# Side-chain swaps in a minibinder against a Hint domain-containing protein

The starting design is a 73-residue minibinder set against a Hint domain-containing protein from Paracoccaceae.

Target: MSMMFVDNLAREANSLGEGTFHGISEGTRIFTANGLRPVEALCAGDRIVTREGVRVLRRVWIEEHAGPAIHVKASTLGTEQPAQDMTFAAGMPVVMRQWRQRGKDARTVVPLLRLVDGVEICRGADEVLRTYTLQFDTDQVVYAAGLEVFCAGTGVDNETWFKRGNIFLS

Starting design: MKLTLLLINEDGEEKIDLKDLDENAPDYKENIVKLIKMYLEMEDAEKIIAIFDGDEDNPKEFYFENIDDITLN

Predicted structure:
């Protein structure tokens, strides 16, 4: 997996202090080998569409926790993406294109908070959310609500992220 | 049948191996169309080539650049 991708995630998590309020909100539909399915219906062994192809889900962690919530209006990120207004954890790690030049492109993982525009993606009051963290053998990017959501794997280069943001593992 | 998507943009191309989608599922074509539309709407690709490679003939290729006209035969 790309070292630049992992390094950017670690720096963004540290700079925002959002490492503990993350995960994919209950009700969010995930693109799987069998179509769109709600994240709460996913189990270990399920085949998930990722940016590297189809990968097998190894674990799902579930948390109920509170923190800054982000409201995303229906269809903000594409046709029926999300299909309805959704609320997400501000620290949900998403892929964002930082800049692009001909022949060069930088994609980084940032907390969803970085996408707030005050119009269609808004910071709301703190909320209790039930969230799901998906884990694969390696770092993967899954597709949810028109977002590319980063899922840290159990690979060598991702240990720091897990220790900072992986509350229910400890 | 092996399905590959080539996502082409100004930065180059990415290859996504989708052979593990269930080609016998009743919504198989619909799911592929949804994936292609999603990639184009995210602007992760300016052009997508869907390659179906499964027979002794040359692979079938379909080209997509416009989210309004995405269909598979």
């Amino acid at each position: 997996m790309s070292m630049m991708f992992v390094d950017n995630l670690a720096r963004e998590a540290n700079s925002l202090g959002e490492g503990t309020f993350h995960g994919i909100s209950e009700g969010t539909r995930i693109f799987t080998a069998n179509g769109l399915r709600p994240v709460e219906a996913l189990c270990a062994g399920d085949r998930i569409v990722t940016r590297e192809g189809v990968r097998v889900l190894r674990r799902v962690w579930i948390e109920e926790h509170a923190g800054p919530a982000i409201h995303v209006k229906a269809s903000t990120l594409g046709t029926e993406q999300p299909a309805q207004d959704m609320t997400f954890a501000a620290g949900m790690p998403v892929v964002m294109r930082q800049w692009r030049q001909r022949g060069k492109d930088a994609r980084t993982v940032v907390p969803l908070l970085r996408l707030v525009d005050g119009v269609e993606i808004c910071r709301g009051a703190d909320e209790v959310l039930r969230t799901y963290t998906l884990q694969f053998d390696t770092d993967q990017v899954v597709y949810a609500a028109g977002l590319e959501v980063f899922c840290a794997g159990t690979g060598v280069d991702n240990e720091t992220w897990f220790k900072r943001g992986n509350i229910f593992l400890s | 049948m092996k399905l590959t998507l080539l996502l082409i943009n100004e930065d180059g191309e990415e290859k996504i191996d989708l052979k593990d989608l269930d080609e016998n599922a009743p919504d198989y074509k619909e799911n592929i169309v949804k994936l292609i539309k999603m990639y184009l709407e995210m602007e992760d690709a300016e052009k997508i080539i869907a390659i179906f490679d499964g027979d002794e003939d040359n692979p079938k290729e379909f080209y997509f650049e416009n989210i309004d006209d995405i269909t598979l035969n």

All structures and binding outcomes here come from computer prediction, and none is measured experimentally.

The binder's first helix lies across the target, with K34, L35, M38 and Y39 covering a patch formed by target F31, V49 and Y143. Further along, binder K37 and E41 meet target T79, and binder M42 rests on target E148. Binder loop residues D20 and L21 sit against target V54 and A33, while binder E14 and D44 form salt bridges with target R51. Each variant is built on, and compared with, the best design so far, called the current lead.

## 1. K34A

Binder K34, in the first helix, packs against target F31. For the K34A variant, binding to the target probably deteriorates. No reliable pose emerges. Alanine may be too short to replace the cover that lysine's hydrocarbon stem gives the aromatic ring.

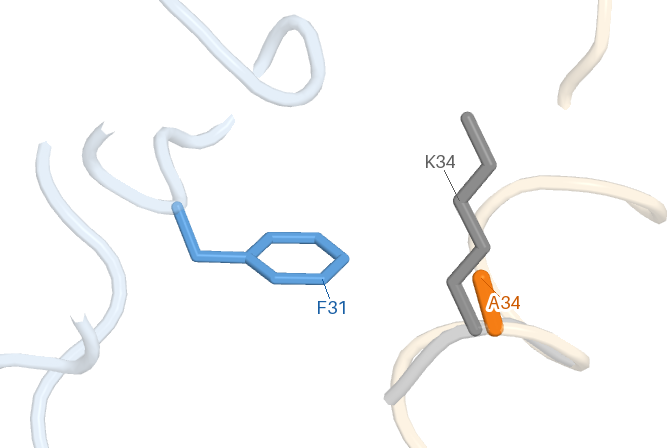
K34A beside target F31, with the variant overlaid on the earlier pose and the old side chain gray, the new one orange and the target blue. Each close-up shows one of several predicted models, with close polar atoms joined by dashes; the text counts only contacts that most of the models share.

## 2. D11E, I16L

Binder D11, in a loop, grazes target G103, K104 and D105, and I16, in the second strand, grazes target T50, R51 and G53. The pair is expected to lower affinity for the target. E11 brushes target Q101 to G103, and L16 packs against target R51. These contacts do not explain the loss.

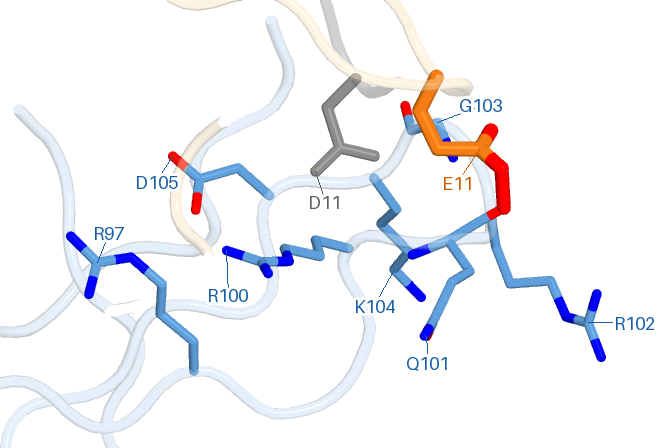
D11E with target R97 and the stretch from R100 to D105.

## 3. M42A, E43M

In the binder's first helix, M42 rests on target E148 and E43 lightly touches target R97. In this variant, the predicted hold on the target is weaker. The A42 backbone hydrogen-bonds to target R97, M43 only skims nearby arginines, and binder D44 loses its salt bridge to target R51. Reduced packing at 42 or the missing negative charge at 43 could be responsible.

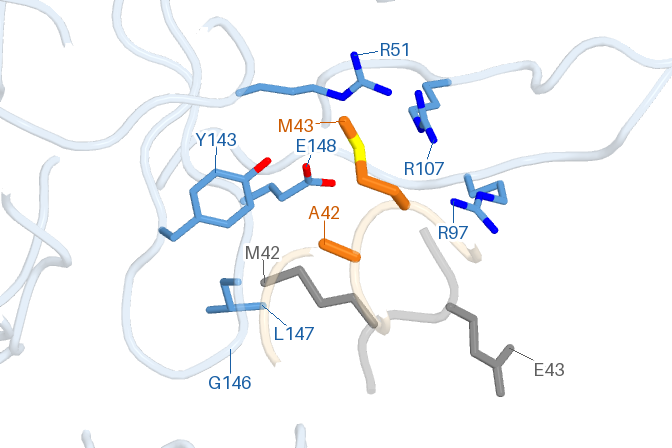
M42A and E43M among target R51, R97, R107, Y143 and E148.

## 4. E10L

Binder loop residue E10 makes only glancing contact with target G103. E10L leaves the design a weaker binder in the prediction. L10 finds no steady partner, and the pose shifts, parting binder L21 from target A33 and binder D44 from target R51. An acid may suit the surroundings of this basic target loop better than a hydrophobic group.

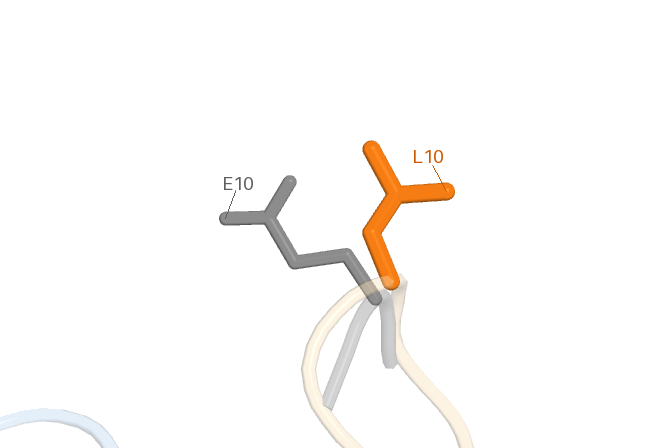
E10L, with the old binder overlaid on the new pose and no target residue close enough to draw.

## 5. L7D, K37I

Binder L7, in the first strand, grazes target R51, and helix residue K37 packs against target T79. The swaps are predicted to render the binder far less potent at binding the target. The complex has no trustworthy pose. Aspartate in a hydrophobic strand position may disturb the binder's fold, though K37I could also contribute.

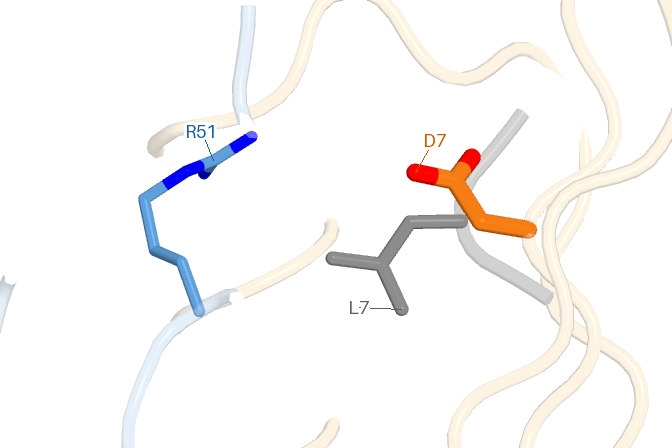
L7D near target R51.

## 6. N31I, E41Q

In the binder helix, N31 brushes target F31, N34 and G35, while E41 packs on target G78 and hydrogen-bonds to target T79. The computed outcome for engagement of the target is a loss. In a shifted pose, I31 packs against target A33 and V49, and Q41 touches target T79 without hydrogen bonding. Binder D20, L21 and M42 lose their packing, which may outweigh the new hydrophobic contacts.

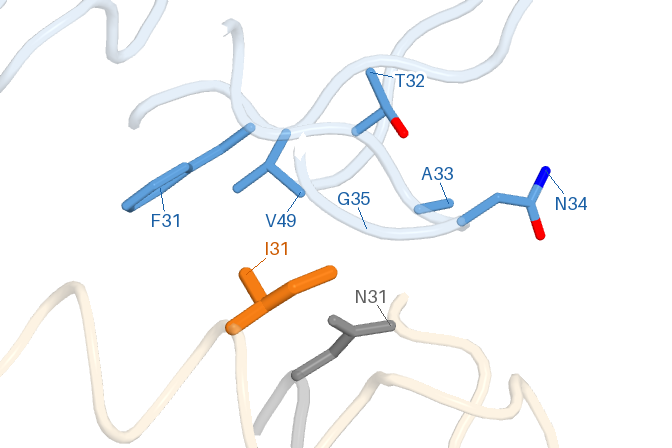
N31I with target F31 to G35 and V49.

## 7. D20G

Binder loop residue D20 lies against target V54. For the D20G variant, binding to the target probably improves. The G20 backbone hydrogen-bonds to target R47. Glycine may let the loop settle more comfortably, and it removes a charge from beside a hydrophobic valine. This variant becomes the current lead.

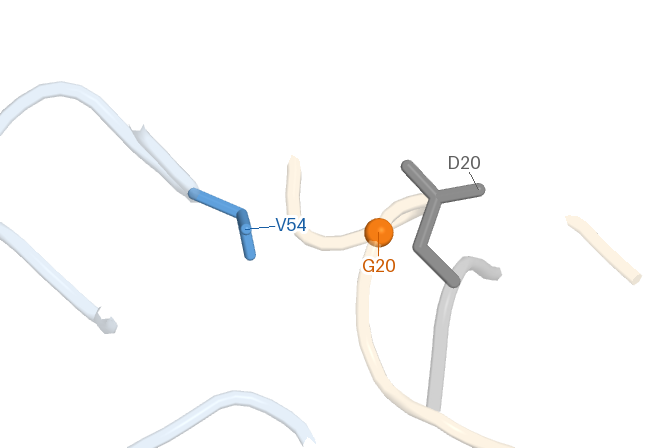
D20G beside target V54.

## 8. G20D, Y39L

Binder G20 bonds through its backbone to target R47, and helix residue Y39 both packs against and hydrogen-bonds to target Y143. These swaps are expected to lower affinity. D20 keeps the backbone bond, so that bond does not require glycine. L39 still packs on target Y143 but has no hydroxyl to offer. Undoing the earlier gain could account for the decline, leaving the cost of Y39L uncertain.

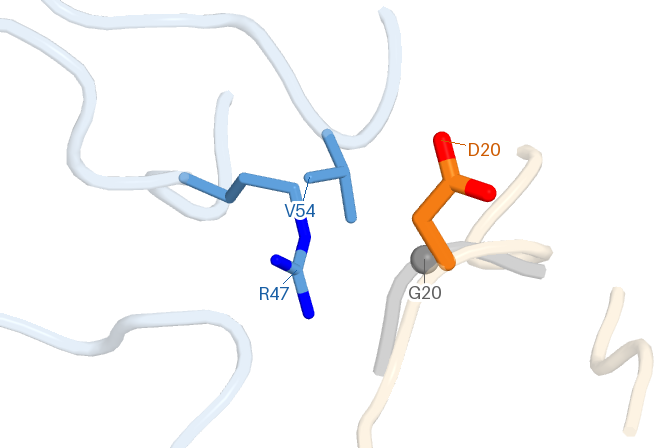
G20D with target R47 and V54.

## 9. K19T, I32V

Neither binder K19, in a loop, nor I32, in the helix, touches the target steadily. In this variant, the modelled hold on the target is stronger. T19 just reaches target V54, and V32 stays out of contact, so the interface offers little explanation. Both swaps pass into the current lead.

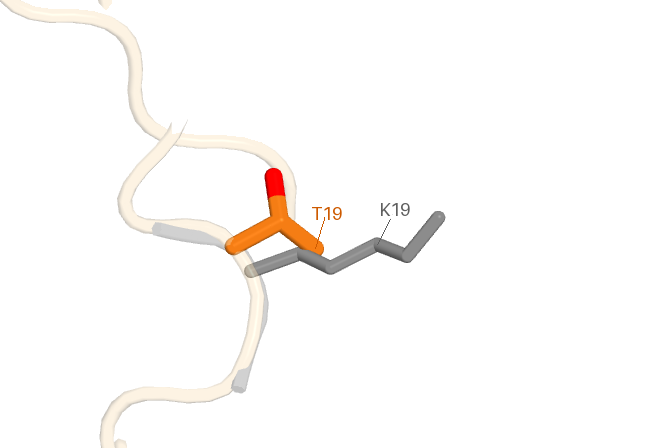
K19T, with no target residue close enough to draw.

## 10. D17A, E41I

Binder strand residue D17 skims target G53 and V54, while E41 packs on target G78 and T79 and hydrogen-bonds to the latter. The pair leaves the design a much weaker predicted binder. A17 keeps the same light contacts, but I41 disengages, and binder D44 loses salt bridges to target R51 and R97. Isoleucine's inability to hydrogen-bond is a plausible cause, although the swaps are not separated.

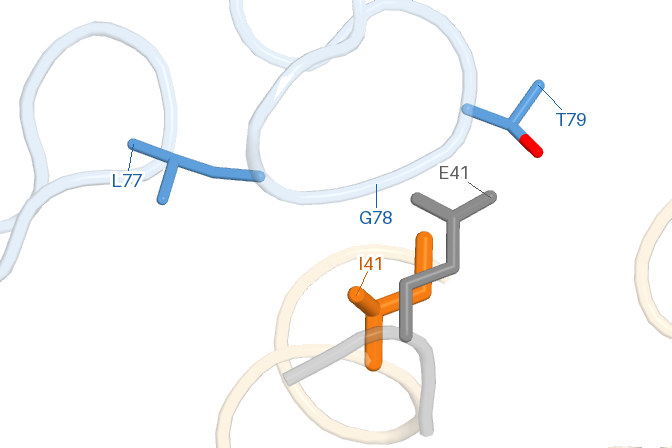
E41I with target L77, G78 and T79.

## 11. L35V

Binder L35, in the helix, packs against target F31 and V49. L35V is predicted to render the binder less potent at binding the target. Valine keeps both partners, but binder E41 loosens from target G78 and T79, and binder Y39 moves its hydrogen bond from target Y143 to the T50 backbone. The shorter side chain appears to reseat the helix, at a cost in this lead.

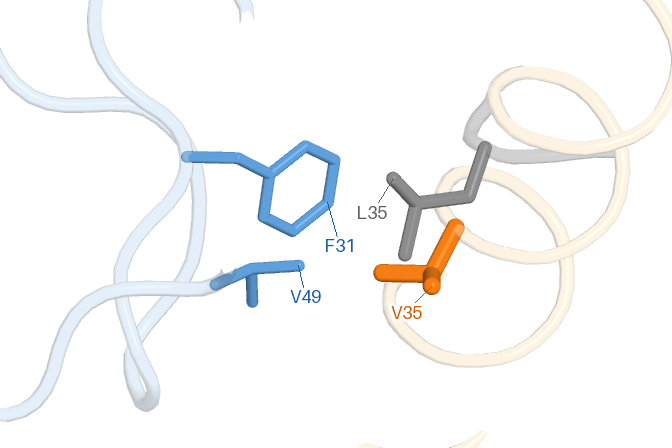
L35V against target F31 and V49.

## 12. N31H, E41Q

Binder N31 only brushes target F31, N34 and G35, whereas E41 is hydrogen-bonded to target T79. The computed outcome for engagement is essentially no change. H31 packs on target G35 and hydrogen-bonds to the backbone of target T32 and G35, while Q41 merely grazes target G78. A gain at 31 may offset a loss at 41. The current lead stays as it is.

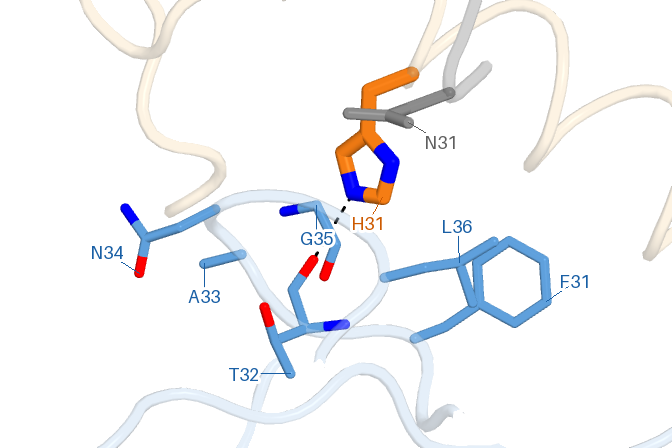
N31H along target F31 to L36.

## 13. D22Y

Binder loop residue D22 forms a backbone-to-backbone hydrogen bond with target A33 and also bonds to target N34. For the D22Y variant, binding probably deteriorates sharply. Y22 holds no lasting contact. The bulky ring likely cannot fit where a short polar residue fastens the two loops together.

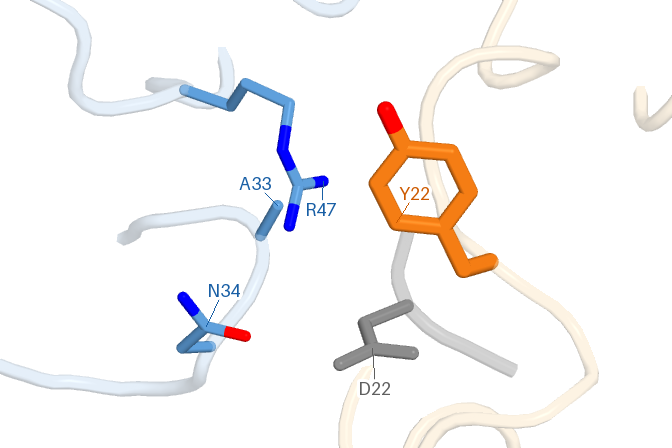
D22Y with target A33, N34 and R47.

## 14. E41Q, D44G

Binder E41 engages target G78 and T79, and loop residue D44 forms salt bridges with target R51, R97 and R107, despite lying near target E148. The swaps are expected to lower affinity greatly. Q41 only skims the region around target T79, and G44 makes no steady contact. Binder E43 picks up a salt bridge to target R107, but this apparently cannot compensate for removing two acids near an arginine-rich surface.

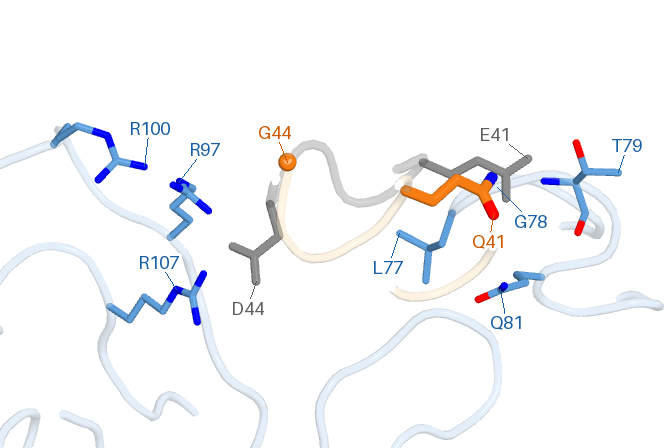
E41Q and D44G with target L77 to T79, Q81, R97, R100 and R107.

## 15. L21F, E41V

Binder loop residue L21 packs on target A33, and E41 bonds to target T79. In this variant, the predicted hold is far weaker. F21 still meets target A33, but neighboring binder D22 loses its hydrogen bonds to target A33 and N34, and V41 only grazes target L77. Crowding by the ring, loss of the glutamate, or both may be the cause.

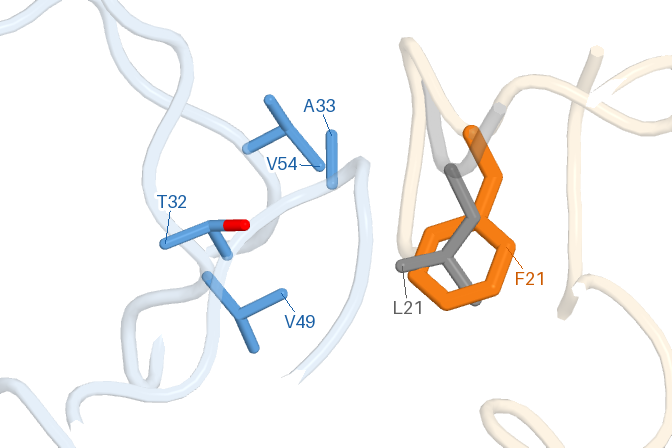
L21F with target T32, A33, V49 and V54.

## 16. N31H, L35V

Binder N31 lightly touches target F31, N34 and G35, and L35, one helical turn away, packs on target F31 and V49. Together the swaps leave the design a stronger predicted binder. H31 again bonds to the backbone of target T32 and G35, V35 retains leucine's partners, and binder Y39 gains packing on target V49. Because L35V alone is unfavorable, the benefit seems to depend on histidine, perhaps with valine letting the helix settle around it. This variant becomes the current lead.

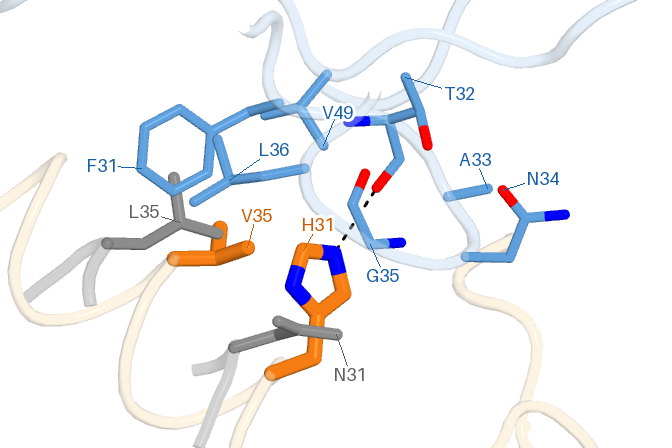
N31H and L35V with target F31 to L36 and V49.

## 17. H31Q

Binder H31 packs on target G35 and bonds to the backbone of target T32 and G35. H31Q is predicted to render the binder far less potent at binding the target. Q31 bonds to target N34 instead, and binder L21 and D22 lose their grip on target A33. The rigid imidazole ring seems to supply a geometry that flexible glutamine cannot.

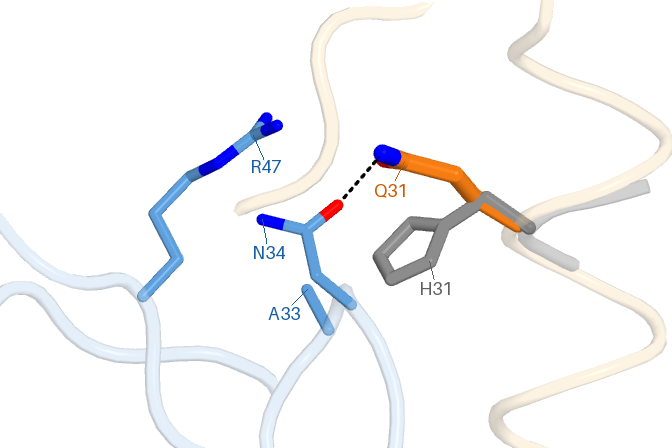
H31Q with target A33, N34 and R47, the old binder overlaid on the new pose.

## What the target favors

The best design overall is variant 16, carrying K19T, D20G, N31H, I32V and L35V. Its predicted binding is far better than the starting design's, and its interface is modelled with confidence.

Final design: MKLTLLLINEDGEEKIDLTGLDENAPDYKEHVVKVIKMYLEMEDAEKIIAIFDGDEDNPKEFYFENIDDITLN

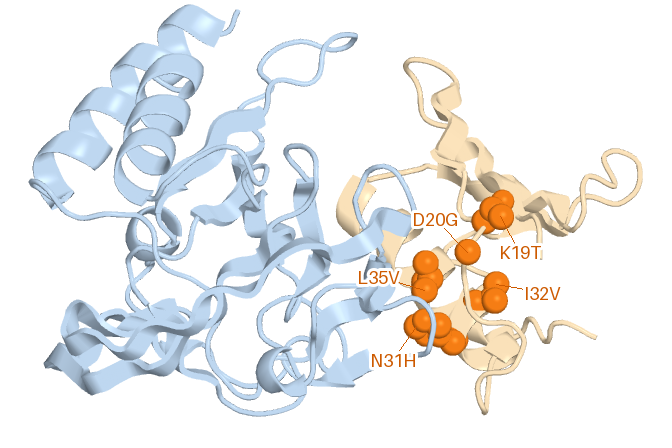
The whole final complex, with the target pale blue, the binder pale orange and side chains that differ from the start as orange spheres.

The predictions favor a helix that covers target F31, V49 and Y143 with hydrophobic and aromatic side chains, here binder V35, M38 and Y39, with M42 extending the packing toward target L147. Histidine at binder position 31 secures the backbone of target T32 and G35, and valine at 35 is favored only alongside it. The binder loop does best with glycine at 20, leucine at 21 and a short polar aspartate at 22, lying against target R47, V54, A33 and N34. Acids at binder positions 14, 43 and 44 complement target R51, R97 and R107.

The predictions disfavor a bulky ring at binder position 22, glutamine at 31, alanine at 34 and leucine at 10. They also argue for keeping binder E41, more tentatively, since it is never swapped alone and is not among the final design's main contacts. New hydrophobic contacts offer no dependable gain when they displace the binder's loop or its salt bridges.